Tuning a nanobody against a PadR target

Our target is the protein listed as "Flagellin, PadR, transcription factor, DNA.8A", possibly a single domain of it.

Target sequence: MRKDIPLHQYPKDVQIATHMIGLNYKRPYIRHGRRYYKPYRNYFCSALSGPDYETLRKMEKKGYVVSGKPGEKGIYFWMTREGLDWLGEKIRIRIHDPRD

Starting nanobody: QVQLVESGGGLVQAGGSLRLSCAASGFTYPPTSVHWYRQAPGKEREWVAAIRLSDGSTHYADSVKGRFTISRDNAKNTVYLQMNSLKPEDTAVYYCNVYVISSDGYLLSYWGQGTQVTVSS

Here is the predicted structure of the unmutated complex.
């Protein structure tokens, strides 16, 4: 019998990734015993320093996220398809392509 | 209409070099980043390298670090992948993958048709 790991016990990169796609507010659905999620959003605006920024930069170096131009309010990051596949494998959820 | 065209693939002996090109056109907004992926027969697609276009920063998979270099020519809207010290395990179809942020803030992804790289021993 497999058991889900509580979200807060996952590494920081997984926790940030779930926030980026709204999974911390919306539950996955179940079909034939498998868990699925379709993101309704895909973004994270980070300060240009600090632990979130450092984590997202590490994820960028693995191809899991892309970032925009740094601006006055910080820098935006988005999950790539590769990042969504990585996240889904870690949390055992099939993650569909985000909306639009 | 967005168009991505990869070129520069071919047959090369181990230890040789190739330069792949990804020529991009038809984008309303400038791309955010360009990635290279590769896929060998019977294997899953593998991320290879990326360049962030806002500042030119580059990132590489461990398997290619020190051998491959991603670069750009803004005047030609073209991104290159210089592949040196090629090995038979680099044999794959190489794909250009371009990311754009839409006006409403969504990440859009575009793929080229791929170019074959074959490295013989």
């Amino acid at each position: 019998m497999r058991k889900d790991i509580p979200l807060h016990q996952y590494p920081k990169d997984v926790q940030i990734a779930t926030h980026m796609i709204g999974l911390n507010y919306k539950r996955p659905y179940i079909r034939h015993g498998r868990r699925y999620y379709k993101p309704y959003r895909n973004y994270f605006c980070s300060a240009l320093s600090g632990p979130d920024y450092e984590t997202l930069r590490k994820m960028e170096k693995k191809g899991y996220v892309v970032s925009g131009k740094p601006g006055e309010k910080g820098i935006y990051f988005w999950m790539t398809r590769e990042g969504l596949d990585w996240l889904g494998e870690k949390i055992r959820i099939r993650i569909h392509d985000p909306r639009d | 209409q967005v168009q991505l065209v990869e070129s520069g693939g071919g047959l090369v002996q181990a230890g040789g070099s190739l330069r792949l090109s990804c020529a991009a056109s038809g984008f309303t907004y400038p791309p955010t980043s360009v990635h290279w992926y590769r896929q060998a027969p019977g294997k899953e697609r593998e991320w290879v390298a990326a360049i962030r276009l806002s500042d030119g920063s580059t990132h590489y998979a461990d398997s290619v670090k020190g051998r491959f270099t991603i670069s750009r020519d803004n005047a030609k809207n073209t991104v290159y992948l210089q592949m040196n010290s090629l090995k038979p395990e680099d044999t794959a179809v190489y794909y250009c993958n371009v990311y754009v942020i839409s006006s409403d803030g969504y990440l859009l992804s575009y793929w080229g048709q791929g170019t074959q790289v074959t490295v013989s021993s």

The site on the target centres on strands carrying Val66, Ser67 and Trp78, bordered by loops and by charged helix residues such as Arg57, Glu60 and Glu82. The nanobody meets it with all three CDR loops and part of its framework.

Every structure and binding effect here is computed from a model of the interface, and none is measured. Each round mutates the best nanobody so far, the incumbent, and only an improvement is carried forward.

Q: We put threonine in place of Ser54, asparagine in place of Gly105 and glycine in place of Leu107. Ser54 touches target Lys69, Gly105 makes a backbone hydrogen bond to target Trp78, and Leu107 covers target Val66 and Trp78. True or false: this variant is predicted to bind less tightly.

A: True, far less tightly. No reliable binding arrangement emerges. Losing leucine's nonpolar bulk is a plausible cause, but this round cannot separate the mutations.

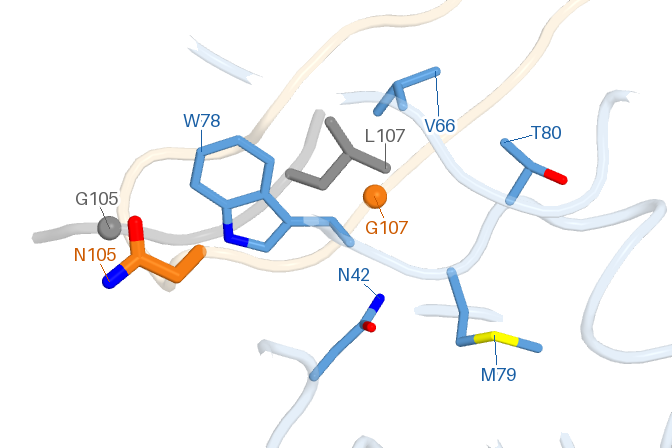
Glycine in place of Leu107 and asparagine in place of Gly105, with old side chains gray, new ones orange, and target residues including Val66 and Trp78 blue. The close-ups each come from a single predicted structure, whose polar contacts are dashed; a bond that most other predictions lack is treated as absent in the text.

Q: Ile101 in CDR3 rests against target Trp78. Asparagine in place of Ile101 would impair recognition. True?

A: True, predicted recognition suffers. Asparagine still reaches the tryptophan, and contacts even appear elsewhere, but a polar amide probably suits that ring less well than hydrocarbon does.

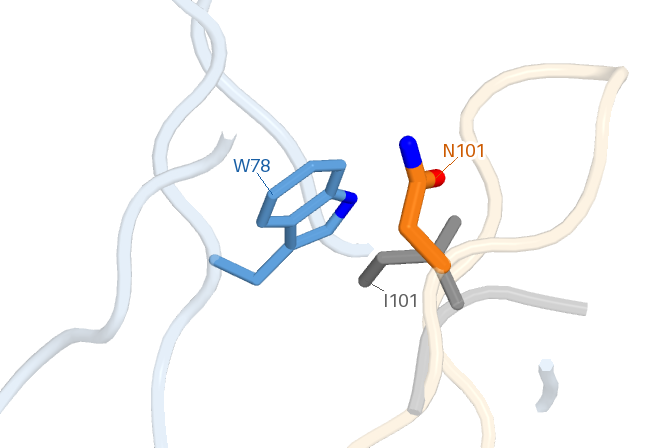
Asparagine in place of Ile101, beside target Trp78.

Q: Ser33 in CDR1 only grazes target Val66. Is lysine in place of Ser33 likely to strengthen binding?

A: No, it is predicted to weaken it greatly. The nanobody can no longer be placed with confidence, which suggests there is little room here for a long, charged side chain.

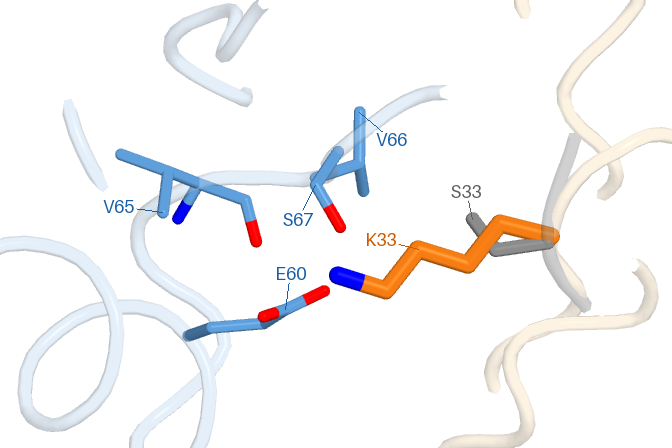
Lysine in place of Ser33, laid onto the earlier pose near target Glu60, Val66 and Ser67.

Q: Tyr106 in CDR3 lies against target Asp100. With histidine in place of Tyr106, is the nanobody going to bind worse?

A: Yes, far worse in the prediction. The modelled complex is too uncertain to inspect, so the contacts cannot explain why this incumbent is so sensitive.

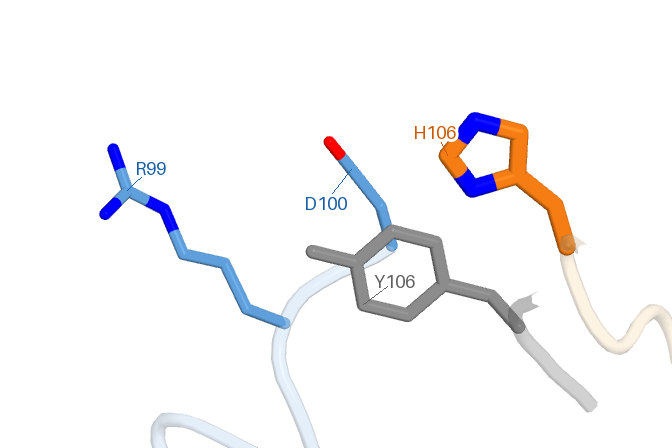
Histidine in place of Tyr106, laid onto the earlier pose near target Arg99 and Asp100.

Q: Tyr99 in CDR3 contacts target Val66 and Thr80. True or false: isoleucine in place of Tyr99 strengthens binding.

A: False; predicted binding gets weaker. Isoleucine hardly reaches target Val66 and misses Thr80, while the nanobody's Leu107 also loses that valine. The tyrosine ring seems to fill space that a shorter side chain cannot.

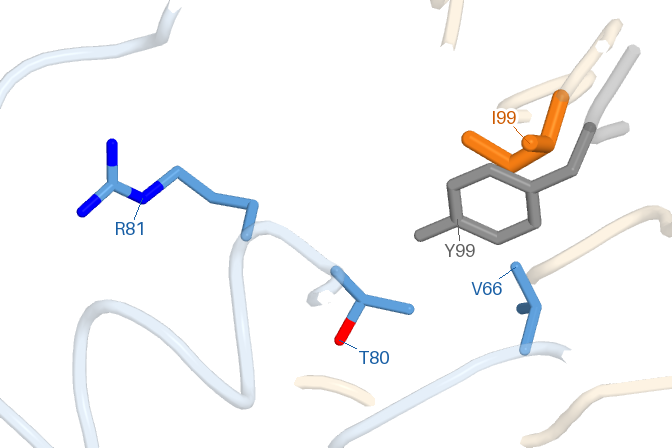
Isoleucine in place of Tyr99, with target Val66, Thr80 and Arg81.

Q: Gly105 holds target Trp78 through a backbone hydrogen bond. True or false: with only asparagine in place of Gly105, the variant binds less tightly than the incumbent.

A: False; computed binding is roughly equal, so glycine stays. The backbone bond survives, and asparagine adds a contact with target Tyr76 to no evident benefit. This mutation alone does not account for the first round.

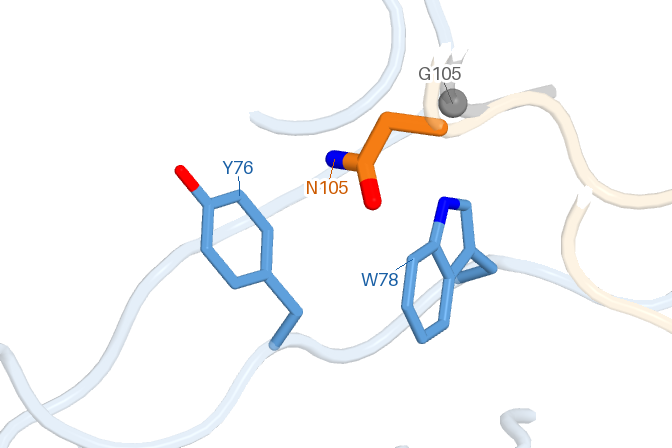
Asparagine in place of Gly105, with target Tyr76 and Trp78.

Q: Return to Ile101, against target Trp78. Methionine in place of Ile101 would impair recognition. True?

A: True, predicted recognition is badly impaired, and no dependable complex forms in the model. Being nonpolar is apparently not enough. Since asparagine also loses here, isoleucine's branched shape may matter along with its greasiness.

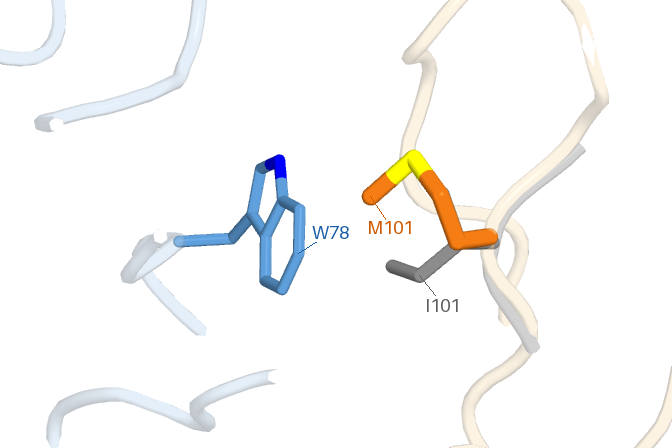
Methionine in place of Ile101, beside target Trp78.

Q: Consider Ser33 again, at the edge of target Val66. Is alanine in place of Ser33 likely to strengthen binding?

A: Yes, predicted binding improves, and Ala33 joins the incumbent. Alanine settles against the valine. The nanobody's His35 gains target Gly63, and its Tyr106 hydrogen-bonds to the backbone of target Asp100. Taken with the lysine result, this suggests a tight spot suited to a small, nonpolar group.

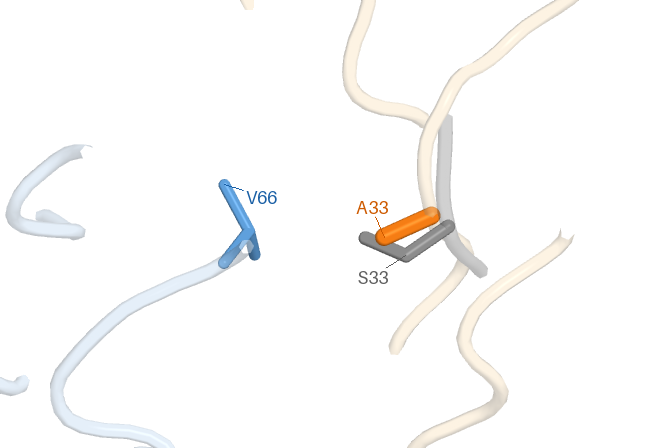
Alanine in place of Ser33, beside target Val66.

Q: Ser54 in CDR2 touches target Lys69. With phenylalanine in place of Ser54, is the nanobody going to bind worse?

A: No, it is predicted to bind better, and Phe54 is kept. The ring spreads across target Gly68, Lys69 and Pro70, probably burying loop surface that serine leaves open. The gain comes even though the nanobody's Tyr106 lets go of target Asp100.

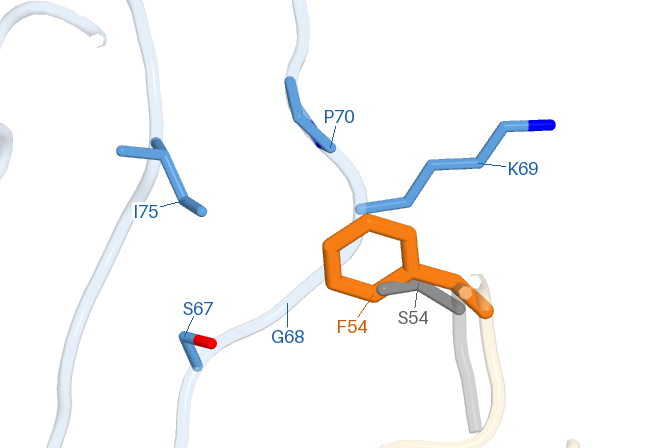
Phenylalanine in place of Ser54, with target Gly68, Lys69 and Pro70.

Q: Ser102 in CDR3 has no lasting contact with the target. True or false: aspartate in place of Ser102 strengthens binding.

A: False; modelled binding is essentially unchanged, and the incumbent stands. Aspartate finds no steady partner either, which probably explains the indifference.

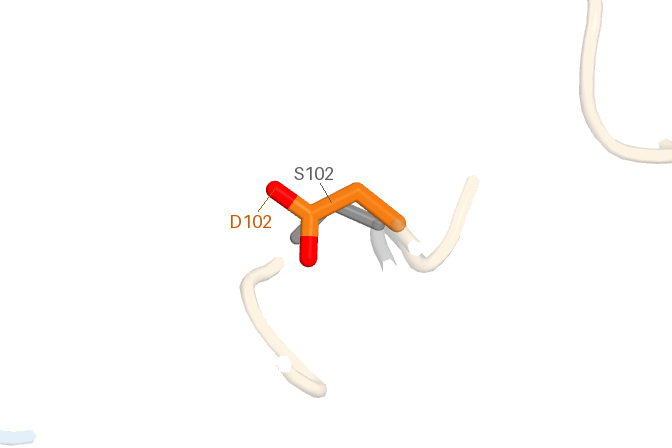
Aspartate in place of Ser102, with no target residue near enough to draw.

Q: Now take aspartate in place of Ser57, proline in place of Tyr99 and tryptophan in place of Tyr106. Ser57 in CDR2 brushes target Arg57, Tyr99 meets target Val66 and Thr80, and Tyr106 now leans on target Arg99. True or false: this variant binds less tightly than the incumbent.

A: True, it is expected to bind less tightly. Asp57 forms a salt bridge with target Arg57, and Trp106 reaches target Tyr40, Arg41, Pro98 and Arg99. But Pro99 keeps only target Val66, and the nanobody's Thr32, Ala33 and His35 all lose contacts. Central losses may outweigh peripheral gains, though no single mutation can be blamed.

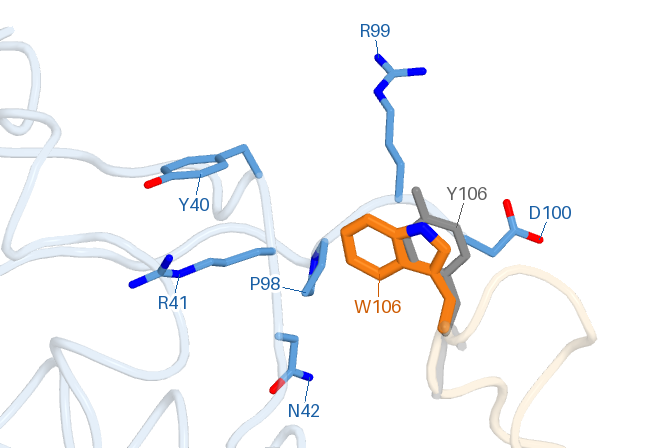
Tryptophan in place of Tyr106, with target Tyr40, Arg41, Pro98 and Arg99.

Q: Tyr99 still spans target Val66 and Thr80 in the incumbent. Arginine in place of Tyr99 would impair recognition. True?

A: True, predicted recognition falls sharply, leaving no trustworthy arrangement. Arginine has length, but it would probably bury a charge against valine. Neither it nor isoleucine offers a broad aromatic face.

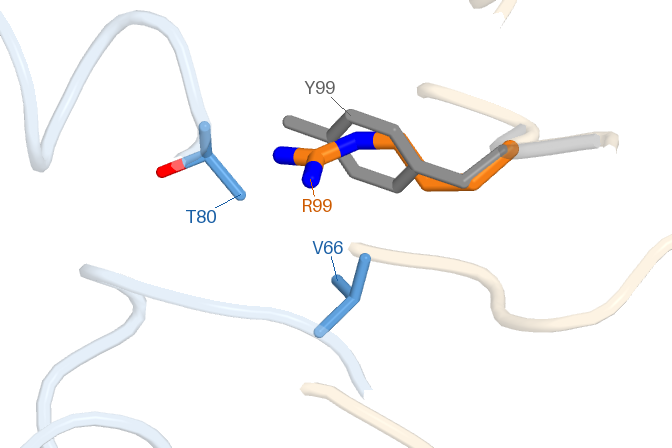
Arginine in place of Tyr99, laid onto the earlier pose by target Val66 and Thr80.

Q: Arg52 in CDR2 forms a salt bridge with target Glu60 and a hydrogen bond with target Ser67, close to the like charge of target Arg57. Is lysine in place of Arg52 likely to strengthen binding?

A: No, the prediction is weaker binding. Lysine keeps those interactions, yet Ala33, His35 and Phe54 lose target Val66, Gly63 and Gly68 respectively. Arginine's reach may let it make its bonds while its neighbours stay seated.

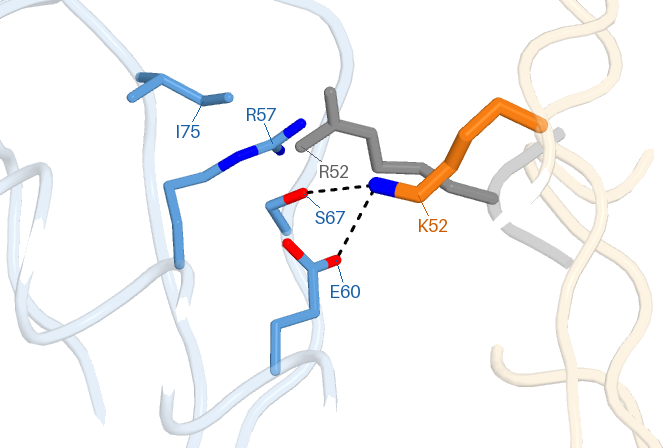
Lysine in place of Arg52, with target Arg57, Glu60 and Ser67.

Q: Try serine in place of Thr32, lysine in place of Arg52 and isoleucine in place of Leu107. Thr32 in CDR1 hydrogen-bonds to the backbone of target Ser67, Arg52 engages target Glu60 and Ser67, and Leu107 covers target Val66 and Trp78. Is this variant going to bind worse?

A: Yes, much worse by computation, with no credible complex to examine. Lysine already costs something alone, and the other conservative changes may compound the misfit, in shares we cannot tell.

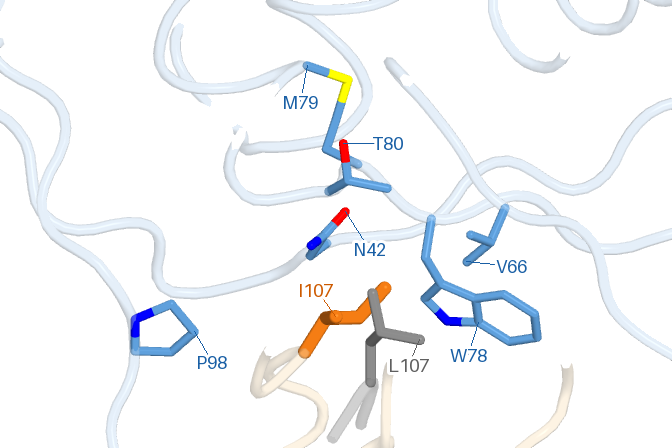
Isoleucine in place of Leu107, with target residues including Val66 and Trp78.

Q: Leu107 in CDR3 lies across target Val66 and Trp78. True or false: serine in place of Leu107 strengthens binding.

A: False; predicted binding gets far weaker. Serine keeps the tryptophan but loses the valine, and the nanobody's His35 parts from target Gly63. A small polar residue probably leaves this hydrophobic patch poorly covered.

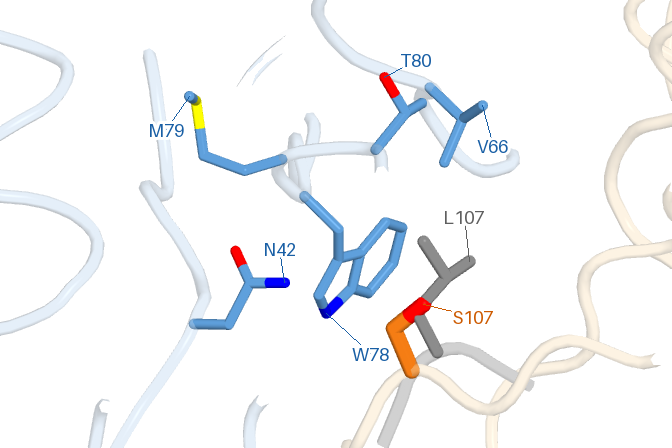
Serine in place of Leu107, with target residues including Val66 and Trp78.

Q: Take isoleucine in place of Thr32, aspartate in place of Ser102 and glycine in place of Asp104. Thr32 bonds to the backbone of target Ser67, while the two CDR3 residues have no regular target partner. True or false: this variant binds less tightly than the incumbent.

A: False; it is predicted to bind more tightly, and all three mutations are kept. Ile32 trades the hydrogen bond for contact with target Val66 and Trp78, and Arg52 nestles against target Ser67. Asp102 just skims target Arg99, and Gly104 stays unengaged. The added hydrophobic contact is an appealing explanation, but no variant isolates it.

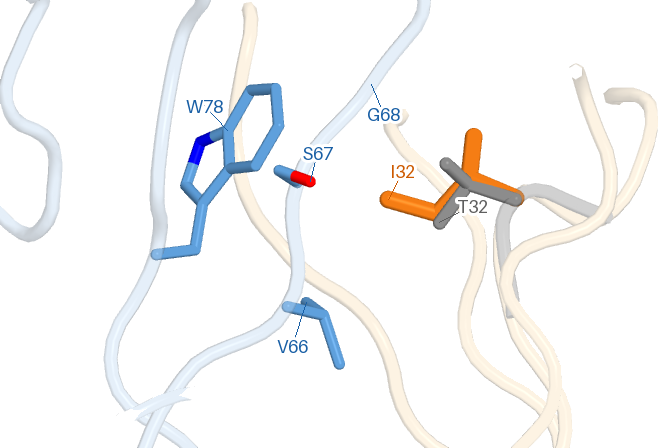
Isoleucine in place of Thr32, with target Val66, Ser67 and Trp78.

Q: In this incumbent, Tyr106 rests on target Arg99. Histidine in place of Tyr106 would impair recognition. True?

A: Not true; predicted recognition stays steady, and tyrosine remains. Histidine keeps the contact with target Arg99 and adds a hydrogen bond to it. The same mutation is very costly in the starting design, so perhaps an interface better supported elsewhere depends less on this position.

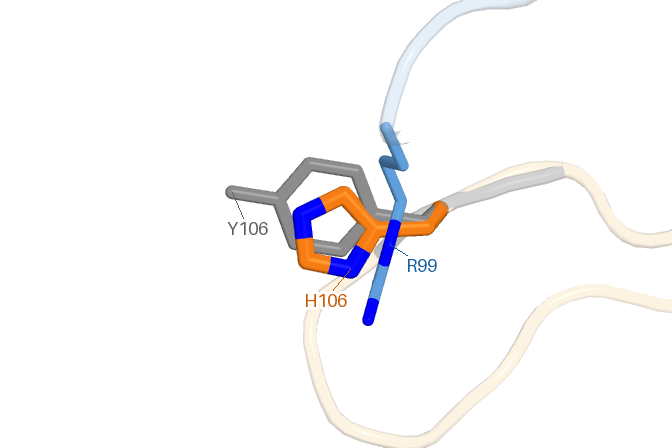
Histidine in place of Tyr106, beside target Arg99.

The best design overall carries Ile32, Ala33, Phe54, Asp102 and Gly104. It is predicted to bind far better than the starting nanobody, with a confidently modelled interface.

Final sequence: QVQLVESGGGLVQAGGSLRLSCAASGFTYPPIAVHWYRQAPGKEREWVAAIRLFDGSTHYADSVKGRFTISRDNAKNTVYLQMNSLKPEDTAVYYCNVYVIDSGGYLLSYWGQGTQVTVSS

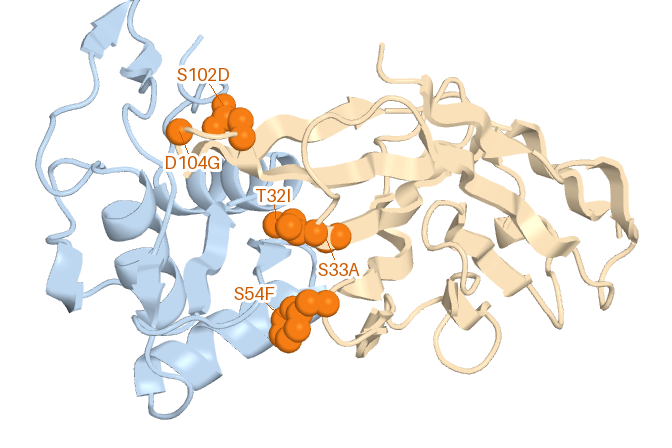
The whole final complex, with the target pale blue, the nanobody pale orange and the side chains that differ from the start as orange spheres.

So what does this target want? The predictions favor close nonpolar cover over its Val66 and Trp78. On the nanobody, that means a small alanine at 33, tyrosine at 99, isoleucine at 101, leucine at 107 and probably isoleucine at 32. Around this core they favor phenylalanine at 54, against the target loop from Gly68 to Pro70, and arginine at 52 for target Glu60 and Ser67. The nanobody's backbone at 105 bonds to target Trp78, while its His35, Tyr37, Trp47 and His59 supply contacts that no round tests.

The predictions argue against long charged residues at 33 or 99, and against polar replacements at 101 or 107. Even similar side chains, such as methionine at 101 or lysine at 52, fare worse. Positions 102 and 105 tolerate the single changes tried, while tolerance at 106 depends on the rest of the design. Extra contacts at the rim seem to help only when the centre stays well fitted.